# Mutating a minibinder against a Roseovarius SCP domain

The target was an SCP domain-containing protein from Roseovarius, possibly just one domain of it: MILATTLLLAACGGGGIGPGPQESVVRAGPISHIPGDLSRQALDAVNSYRAQYSQPLLRTNGRLAAAAASHAADMAATDGLSHTGSDGGDVADRARAAGYDYCFIAENIAQGPQDIPEALAGWMASPGHRQNMLNPRAREMALAQRGAYWVMVLGERGC

The starting design was a 79-residue minibinder: MLTKEEFIEYEKILLEIFEDSKKGAKEIEKFFKKQLKKGKFSEEDAYFKGLKVYIKYGNKKIKKKYEEFSKKVPPKFFK

Folding the sequences together gives this model.
């Protein structure tokens, strides 16, 4: 009889049949386990900008967060600011690798902002990057940082 | 690194952008005076100082000037 529940993690546990070493292992919200993921902290500020321009509000997406964090880590490791990763891939490739079935994808990157307000204000002051932040197709976003490098990804899926 | 002359020119550009904010202009002048005394002519430091002042003191006139300045910003920091 198989009652394998996909739990669970942390603690300790009990080996055996006990509460399953997996009682506290719910991975249903892995966003908090993505190093460098700032999406939840940034969401209200991004949506404040979008509301000023009468654009649909965004929500976060964990697959976009994985893509953003991966690229931020890659740029930090290579010490280079580029949309092209060290493997030759672009934001579309990273989104697909993360399992995000996009019909729209866009990316802003930066080197040097010290906090979320600086990253967002810098992109908003630049017309091309502002166009990505305010894109009427976007429905979901992520923001990640590693070292001096910042990645914002905006997307829509399921078209 | 910028030359000293380029760094002073950078200050002039920022002061023109912030002419409509006494507090913003004063913060720019203080920063540049300090960096000139130290001999530190970093374009990155100057750029992000301008951005910090913009976040604090940007108004409608300053926003327009800052956006025109940002069209010329090299893609060194934002892409």
């Amino acid at each position: 009889m198989i009652l394998a529940t996909t739990l669970l993690l942390a603690a300790c546990g009990g080996g055996g049949i006990g509460p399953g070493p997996q009682e506290s292992v719910v991975r249903a919200g892995p966003i908090s386990h993505i190093p460098g993921d700032l999406s939840r902290q940034a969401l209200d500020a991004v949506n404040s900008y979008r509301a000023q321009y009468s654009q649909p509000l965004l929500r976060t997406n964990g697959r976009l967060a994985a893509a953003a964090a991966s690229h931020a880590a890659d740029m930090a490791a290579t010490d280079g600011l580029s949309h092209t990763g060290s493997d030759g891939g672009d934001v579309a490739d990273r989104a697909r690798a993360a399992g995000y079935d996009y019909c729209f994808i866009a990316e802003n990157i930066a080197q040097g902002p010290q906090d979320i307000p600086e990253a967002l204000a810098g992109w908003m002051a630049s017309p091309g990057h502002r166009q990505n932040m305010l894109n009427p197709r976007a429905r979901e976003m992520a923001l990640a940082q590693r070292g001096a490098y910042w990645v914002m990804v905006l997307g829509e899926r399921g078209c | 690194m910028l030359t000293k002359e380029e760094f002073i020119e950078y200050e002039k550009i920022l002061l023109e952008i912030f002419e409509d904010s006494k507090k913003g202009a004063k913060e720019i002048e203080k920063f540049f005076k300090k960096q000139l005394k130290k001999g530190k002519f970093s374009e990155e430091d100057a750029y992000f100082k301008g951005l910090k002042v913009y976040i604090k003191y940007g108004n409608k006139k300053i926003k327009k000037k800052y956006e025109e300045f940002s069209k010329k910003v090299p893609p060194k920091f934002f892409k």

The site centered on a helical stretch of the target from E118 to R130, alongside a strand carrying I109, A110 and Q111 and loops carrying L81, G112 and P113. The binder faced it with helices 3 and 4 and its C-terminal loop.

Every structure and binding outcome here came from computation, and none was measured. Each mutant was built on the incumbent, the best design so far, and compared with it.

## K52R

Binder K52, in helix 3, packed against target E118 and formed a salt bridge with it. Changing it to arginine had a positive predicted effect, and the mutant became the incumbent. R52 made the same contacts. Its broad guanidinium group may pair better with the carboxylate, though the contacts alone did not explain the gain.

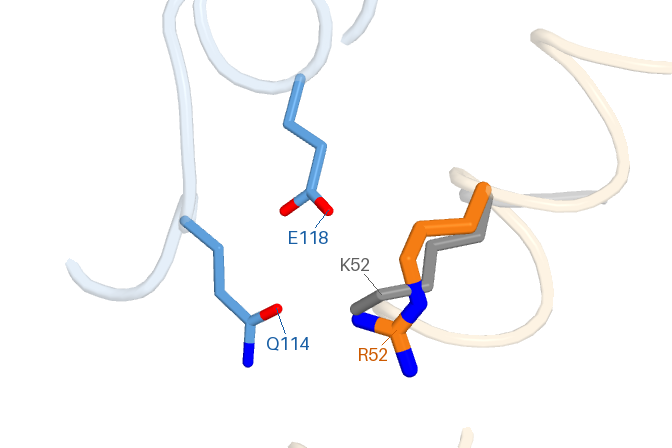
K52R beside target Q114 and E118, with the old side chain in gray, the new one in orange and target residues in blue. Dashes in these pictures mark polar contacts in a single prediction; the description keeps to bonds found in a majority of the models.

## S70V + F78M

Binder S70, in helix 4, grazed target A125, while F78 in the terminal loop lay against target A110, P113, A119, G122 and W123. The predicted effect was positive, and both mutations were carried forward.

V70 packed against target A125 and S126, and M78 kept the contacts with A110, G122 and W123. Valine may have added useful nonpolar surface, or flexible methionine may have fitted better than a rigid ring. Neither was tested alone.

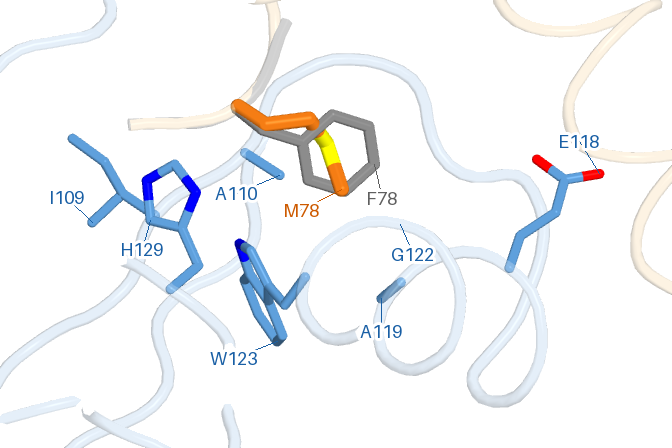
F78M among target residues including A110, G122 and W123.

## F77L

In the binder's terminal loop, F77 shared a backbone-to-backbone hydrogen bond with target Q111. Leucine here had a strongly negative predicted effect and was dropped. The mutant could not be placed reliably on the target. Leucine has the same backbone groups, so that bond did not explain the result; perhaps the ring helped position the loop.

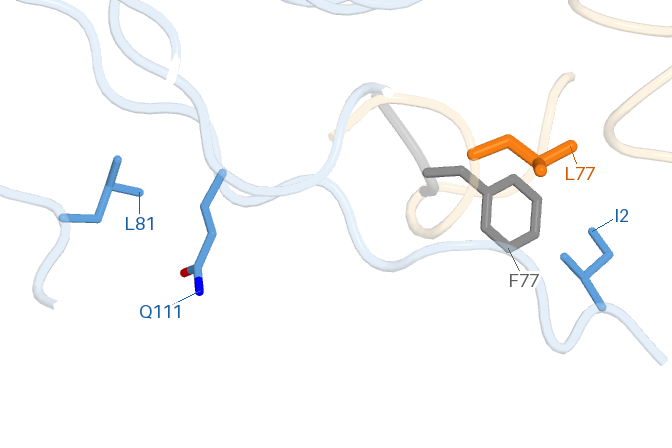
F77L with target I2, L81 and Q111.

## E67N + K79T

Binder E67, in helix 4, touched target A125 and formed a salt bridge with R130. The binder's last residue, K79, packed against target L81 and I109, and its backbone bonded to I109 and H129. Together the mutations had a large negative predicted effect, so the incumbent stayed.

The binder shifted, and N67 lost the salt bridge. T79 kept those packing and backbone contacts and added a bond to target H83, while binder M78 gained target P113 and A119. Losing the charge pair was a plausible cause, but T79 may have contributed.

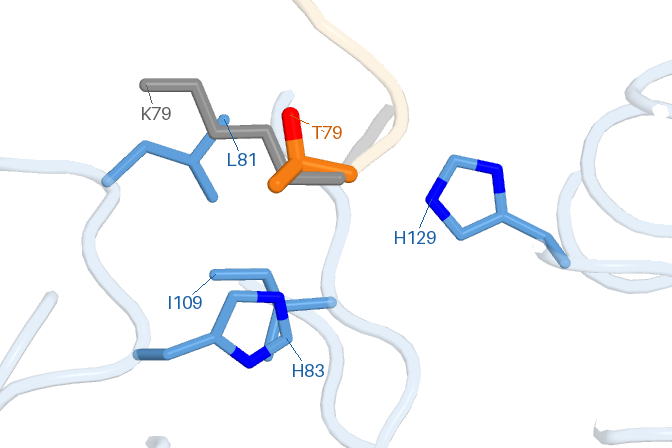
K79T with target L81, H83, I109 and H129.

## E67Q

This mutant changed only binder E67, the partner of target R130 and neighbor of A125. The predicted effect was sharply negative, and no dependable binding arrangement emerged. Glutamine has nearly the shape of glutamate without its charge, which suggested that the charge mattered.

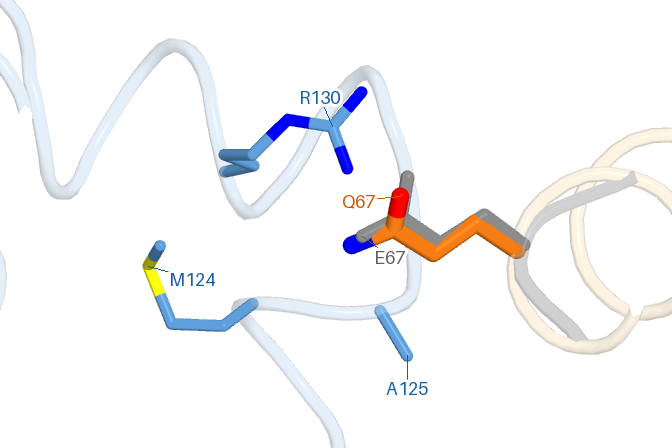
E67Q laid onto the earlier design's pose, near target M124, A125 and R130.

## E44Q + K79T

Binder E44, in helix 3, only brushed target Q111 and G112, while K79 sat against target L81 and I109. The pair was discarded after a strongly negative predicted effect.

Q44 remained peripheral, and T79 again added a backbone bond to target H83. The binder shifted, and its V70 lost target A125. Both mutants containing K79T had now moved and fared poorly, which cast suspicion on threonine without isolating it.

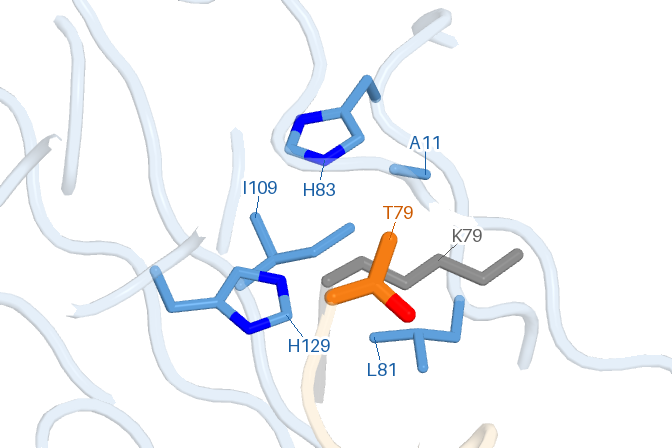
K79T near target L81, H83, I109 and H129, with the old binder laid onto the new pose.

## F48S + M78Y

Binder F48, in helix 3, covered target G112 and P113, and M78 rested on target A110, G122 and W123. The predicted effect was negative by a wide margin, and the mutant's placement was uncertain. Serine probably left the target loop uncovered, and tyrosine may have crowded the space around W123. Either could have been responsible.

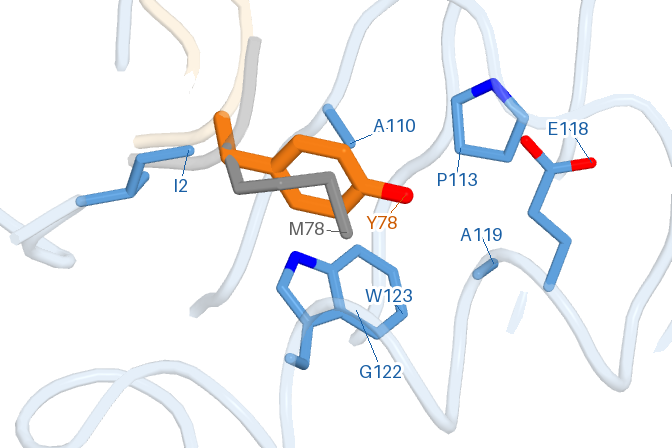
M78Y among target residues including A110, P113, G122 and W123.

## I55R + E67L

Binder I55, in helix 3, lay against target E118 and A121, and E67 paired with target R130. Replacing both produced a large negative predicted effect, with no convincing complex. Leucine could not form the salt bridge, which might have been enough to explain the loss, so the role of R55 remained unclear.

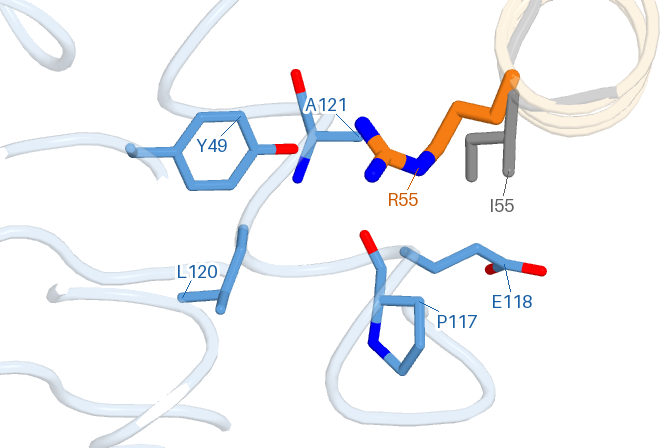
I55R laid onto the earlier design's pose, near target P117, E118 and A121.

## K63T

Binder K63, in helix 4, made only glancing contact with target Y53. With threonine the predicted effect was about neutral, and the incumbent kept its lysine. T63 had no consistent contact with the target, suggesting that this position contributed little to the interface.

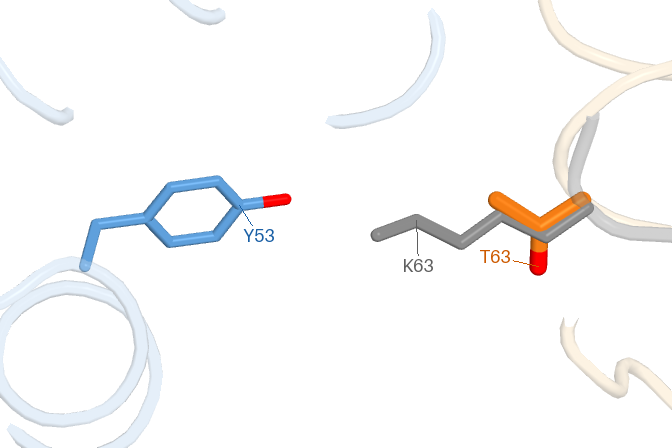
K63T beside target Y53.

## E67H + K79I

These mutations replaced binder E67, opposite target A125 and R130, and binder K79, which met target L81, I109 and H129. Their predicted effect was strongly negative, and the binder found no reliable position. Histidine lacks the negative charge that suits R130, and branched isoleucine may also have sat awkwardly by the target strand.

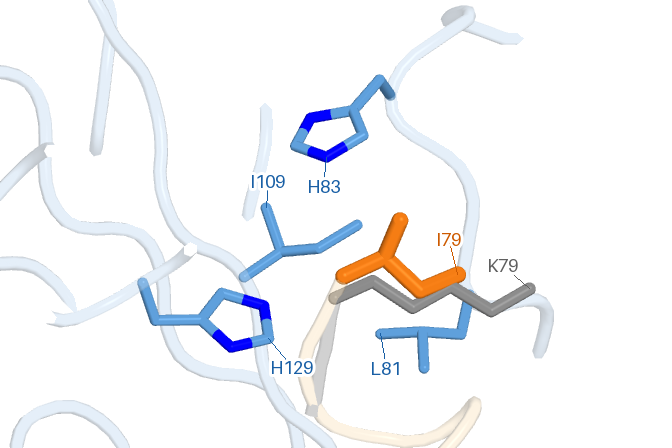
K79I with target L81, H83, I109 and H129.

## L51A + F77N

Binder L51, in helix 3, packed against target E118, A121 and G122, while F77 bonded to the backbone of target Q111. A large negative predicted effect left the incumbent in place.

A51 scarcely reached the target, although N77 kept the backbone bond and added contacts with Q111. The binder shifted, bringing its Y47 onto target G122 and its F48 onto E118. It lost the R52 salt bridge and I55 packing with target E118, plus V70's contact with A125. Shrinking leucine may have unseated helix 3, but the loop mutation could also have hurt.

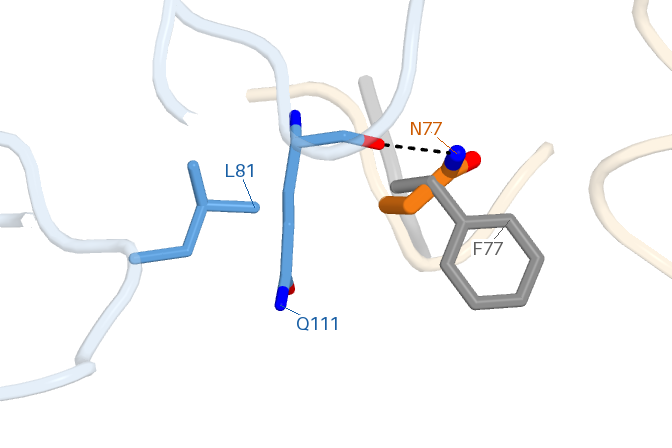
F77N beside target L81 and Q111.

## Y66F

Binder Y66, in helix 4, rested against target A125. Removing its hydroxyl had a negative predicted effect, so tyrosine stayed. F66 still packed against A125, and the contacts offered no explanation for the difference.

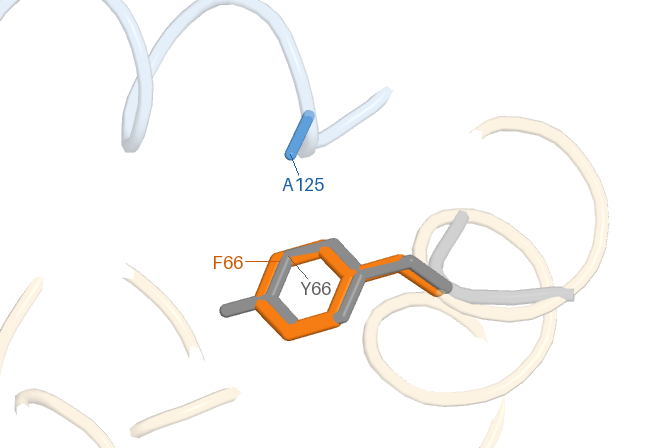
Y66F near target A125, with the old binder laid onto the new pose.

## E67K

Here lysine replaced binder E67, which touched target A125 and paired with R130. The predicted effect was heavily negative, and the complex could not be modelled with confidence. Reversing the charge likely turned attraction to R130 into repulsion, though E67Q had suggested that losing the attraction was enough.

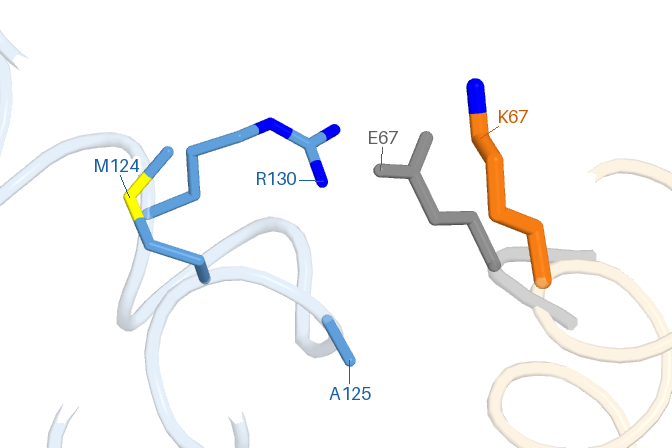
E67K with target M124, A125 and R130.

## E44M + F48Y

In binder helix 3, E44 skimmed target Q111 and G112, and F48, one turn along, covered G112 and P113. The predicted effect was positive, making this mutant the new incumbent.

M44 packed against target Q111. Y48 kept the old ring contacts, added target Q111 and E118, and hydrogen bonded to the Q111 backbone. Binder V70 lost its contact with target A125. The closer fit around Q111 probably outweighed that loss, although the credit could not be divided between the mutations.

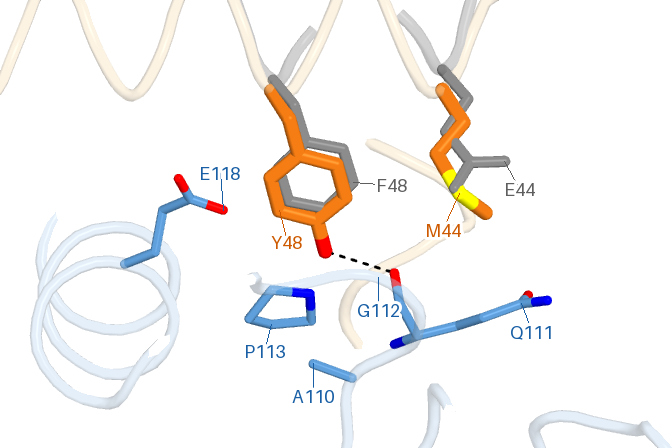
E44M + F48Y with target A110, Q111, G112, P113 and E118.

## F77Q

Glutamine took the place of binder F77, the backbone partner of target Q111. This had a strongly negative predicted effect and left no trustworthy placement. A polar side chain had now fared like leucine, hinting that phenylalanine did something its steady contacts did not reveal.

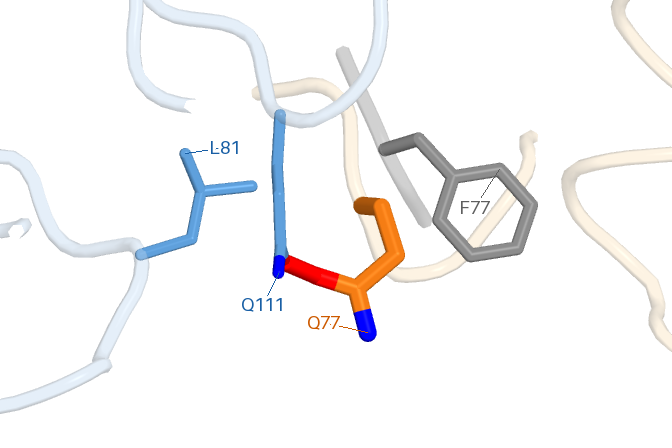
F77Q beside target L81 and Q111.

## M44G

Binder M44 had been lying against target Q111. For glycine, the predicted effect was negative, and methionine was retained. G44 made no lasting target contact, and binder Y48 lost its packing against target E118. Methionine thus appeared useful in this design, perhaps through direct packing or because it favors a helix more than glycine does.

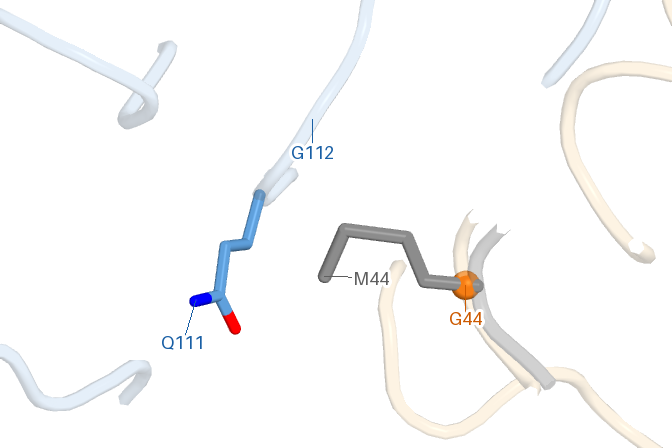
M44G beside target Q111 and G112.

## M44W + F77Y

Both binder residues met target Q111, M44 by packing and F77 through its backbone. Enlarging them had a large negative predicted effect, and no well-defined complex resulted. Tryptophan may have been too bulky, or the loop may not have accommodated tyrosine's hydroxyl.

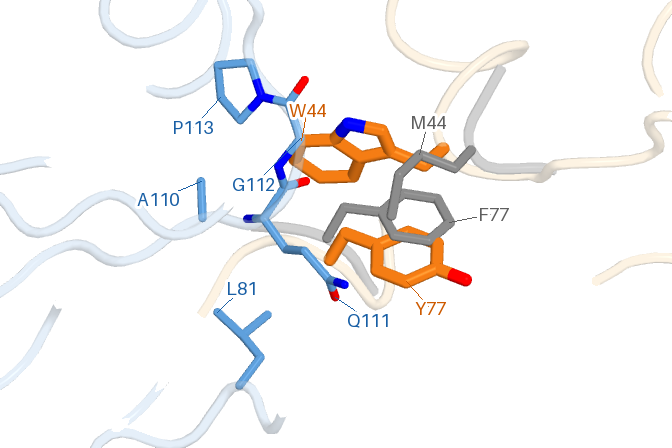
M44W + F77Y with target L81, A110, Q111, G112 and P113.

## F77M + K79H

Binder F77 and K79 held the target strand through backbone bonds to Q111 and I109, and K79 also bonded to target L81 and H129. The predicted effect came out negative, and neither mutation was kept.

Both strand bonds survived. M77 added packing against target Q111, and H79 against target H83, but the hydrogen bond to the L81 backbone disappeared. That loss, or the missing phenyl ring, may have outweighed the new contacts.

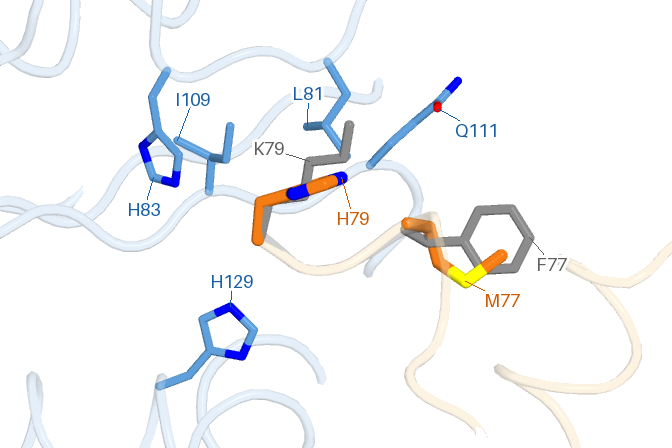
F77M + K79H with target L81, H83, I109, Q111 and H129.

## G50A + E67F

Binder G50, in helix 3, had no regular target contact, whereas E67 engaged target A125 and R130. The predicted effect was strongly negative, and the incumbent stood.

A50 stayed clear of the target. F67 still packed against A125 but lost the salt bridge, while binder K79 gained a backbone bond to target H83. The missing charge was the likeliest cause given the other mutants at 67, though A50 could have affected the binder's fold.

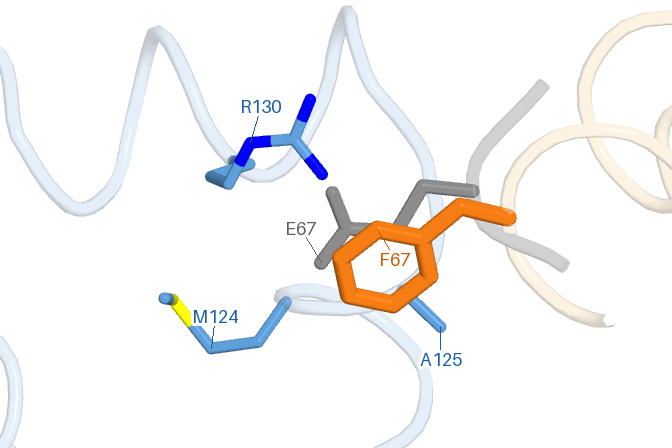
E67F near target M124, A125 and R130, with the old binder laid onto the new pose.

## The resulting design

The best design overall carried E44M + F48Y + K52R + S70V + F78M. Relative to the start, the predicted effect was strongly positive, and the interface was modelled with confidence.

Its sequence was: MLTKEEFIEYEKILLEIFEDSKKGAKEIEKFFKKQLKKGKFSEMDAYYKGLRVYIKYGNKKIKKKYEEFVKKVPPKFMK

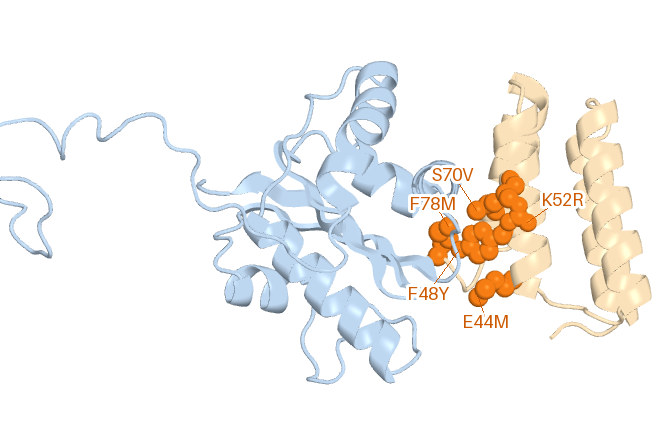
The whole final complex, with the target in pale blue, the binder in pale orange and side chains that differ from the start as orange spheres.

## What this target wants from a binder

The predictions favor complementary charges on the target's helical stretch: binder R52 against target E118, and binder E67 against target R130. Every mutant lacking E67 fared far worse, including the single changes to glutamine and lysine.

Around those pairs, they favor close packing over the target's small alanine and glycine residues. Binder L51 and I55 covered the area around target A121, Y66 met A125, and M78 lay against A110, G122 and W123. Binder V70 and K71 extended the contact to target S126 and P127. Tyrosine was preferred to phenylalanine at 66, while the nonpolar residues at 51, 55, 70 and 78 were never varied alone.

At the target strand, the favored combination is methionine at binder position 44 and tyrosine at 48, which together offered Q111 packing and a hydrogen bond. The terminal loop did best with F77 and K79, whose backbones paired with target Q111 and I109.

The predictions argue against removing the charge at binder position 67, replacing F77 or putting glycine at 44. With less certainty, because the mutations came in pairs, they also argue against shrinking 48 or 51 and replacing K79. Several mutants gained contacts and still fared worse, so a new contact is most promising when the salt bridges and the loop's hydrogen bonds stay intact.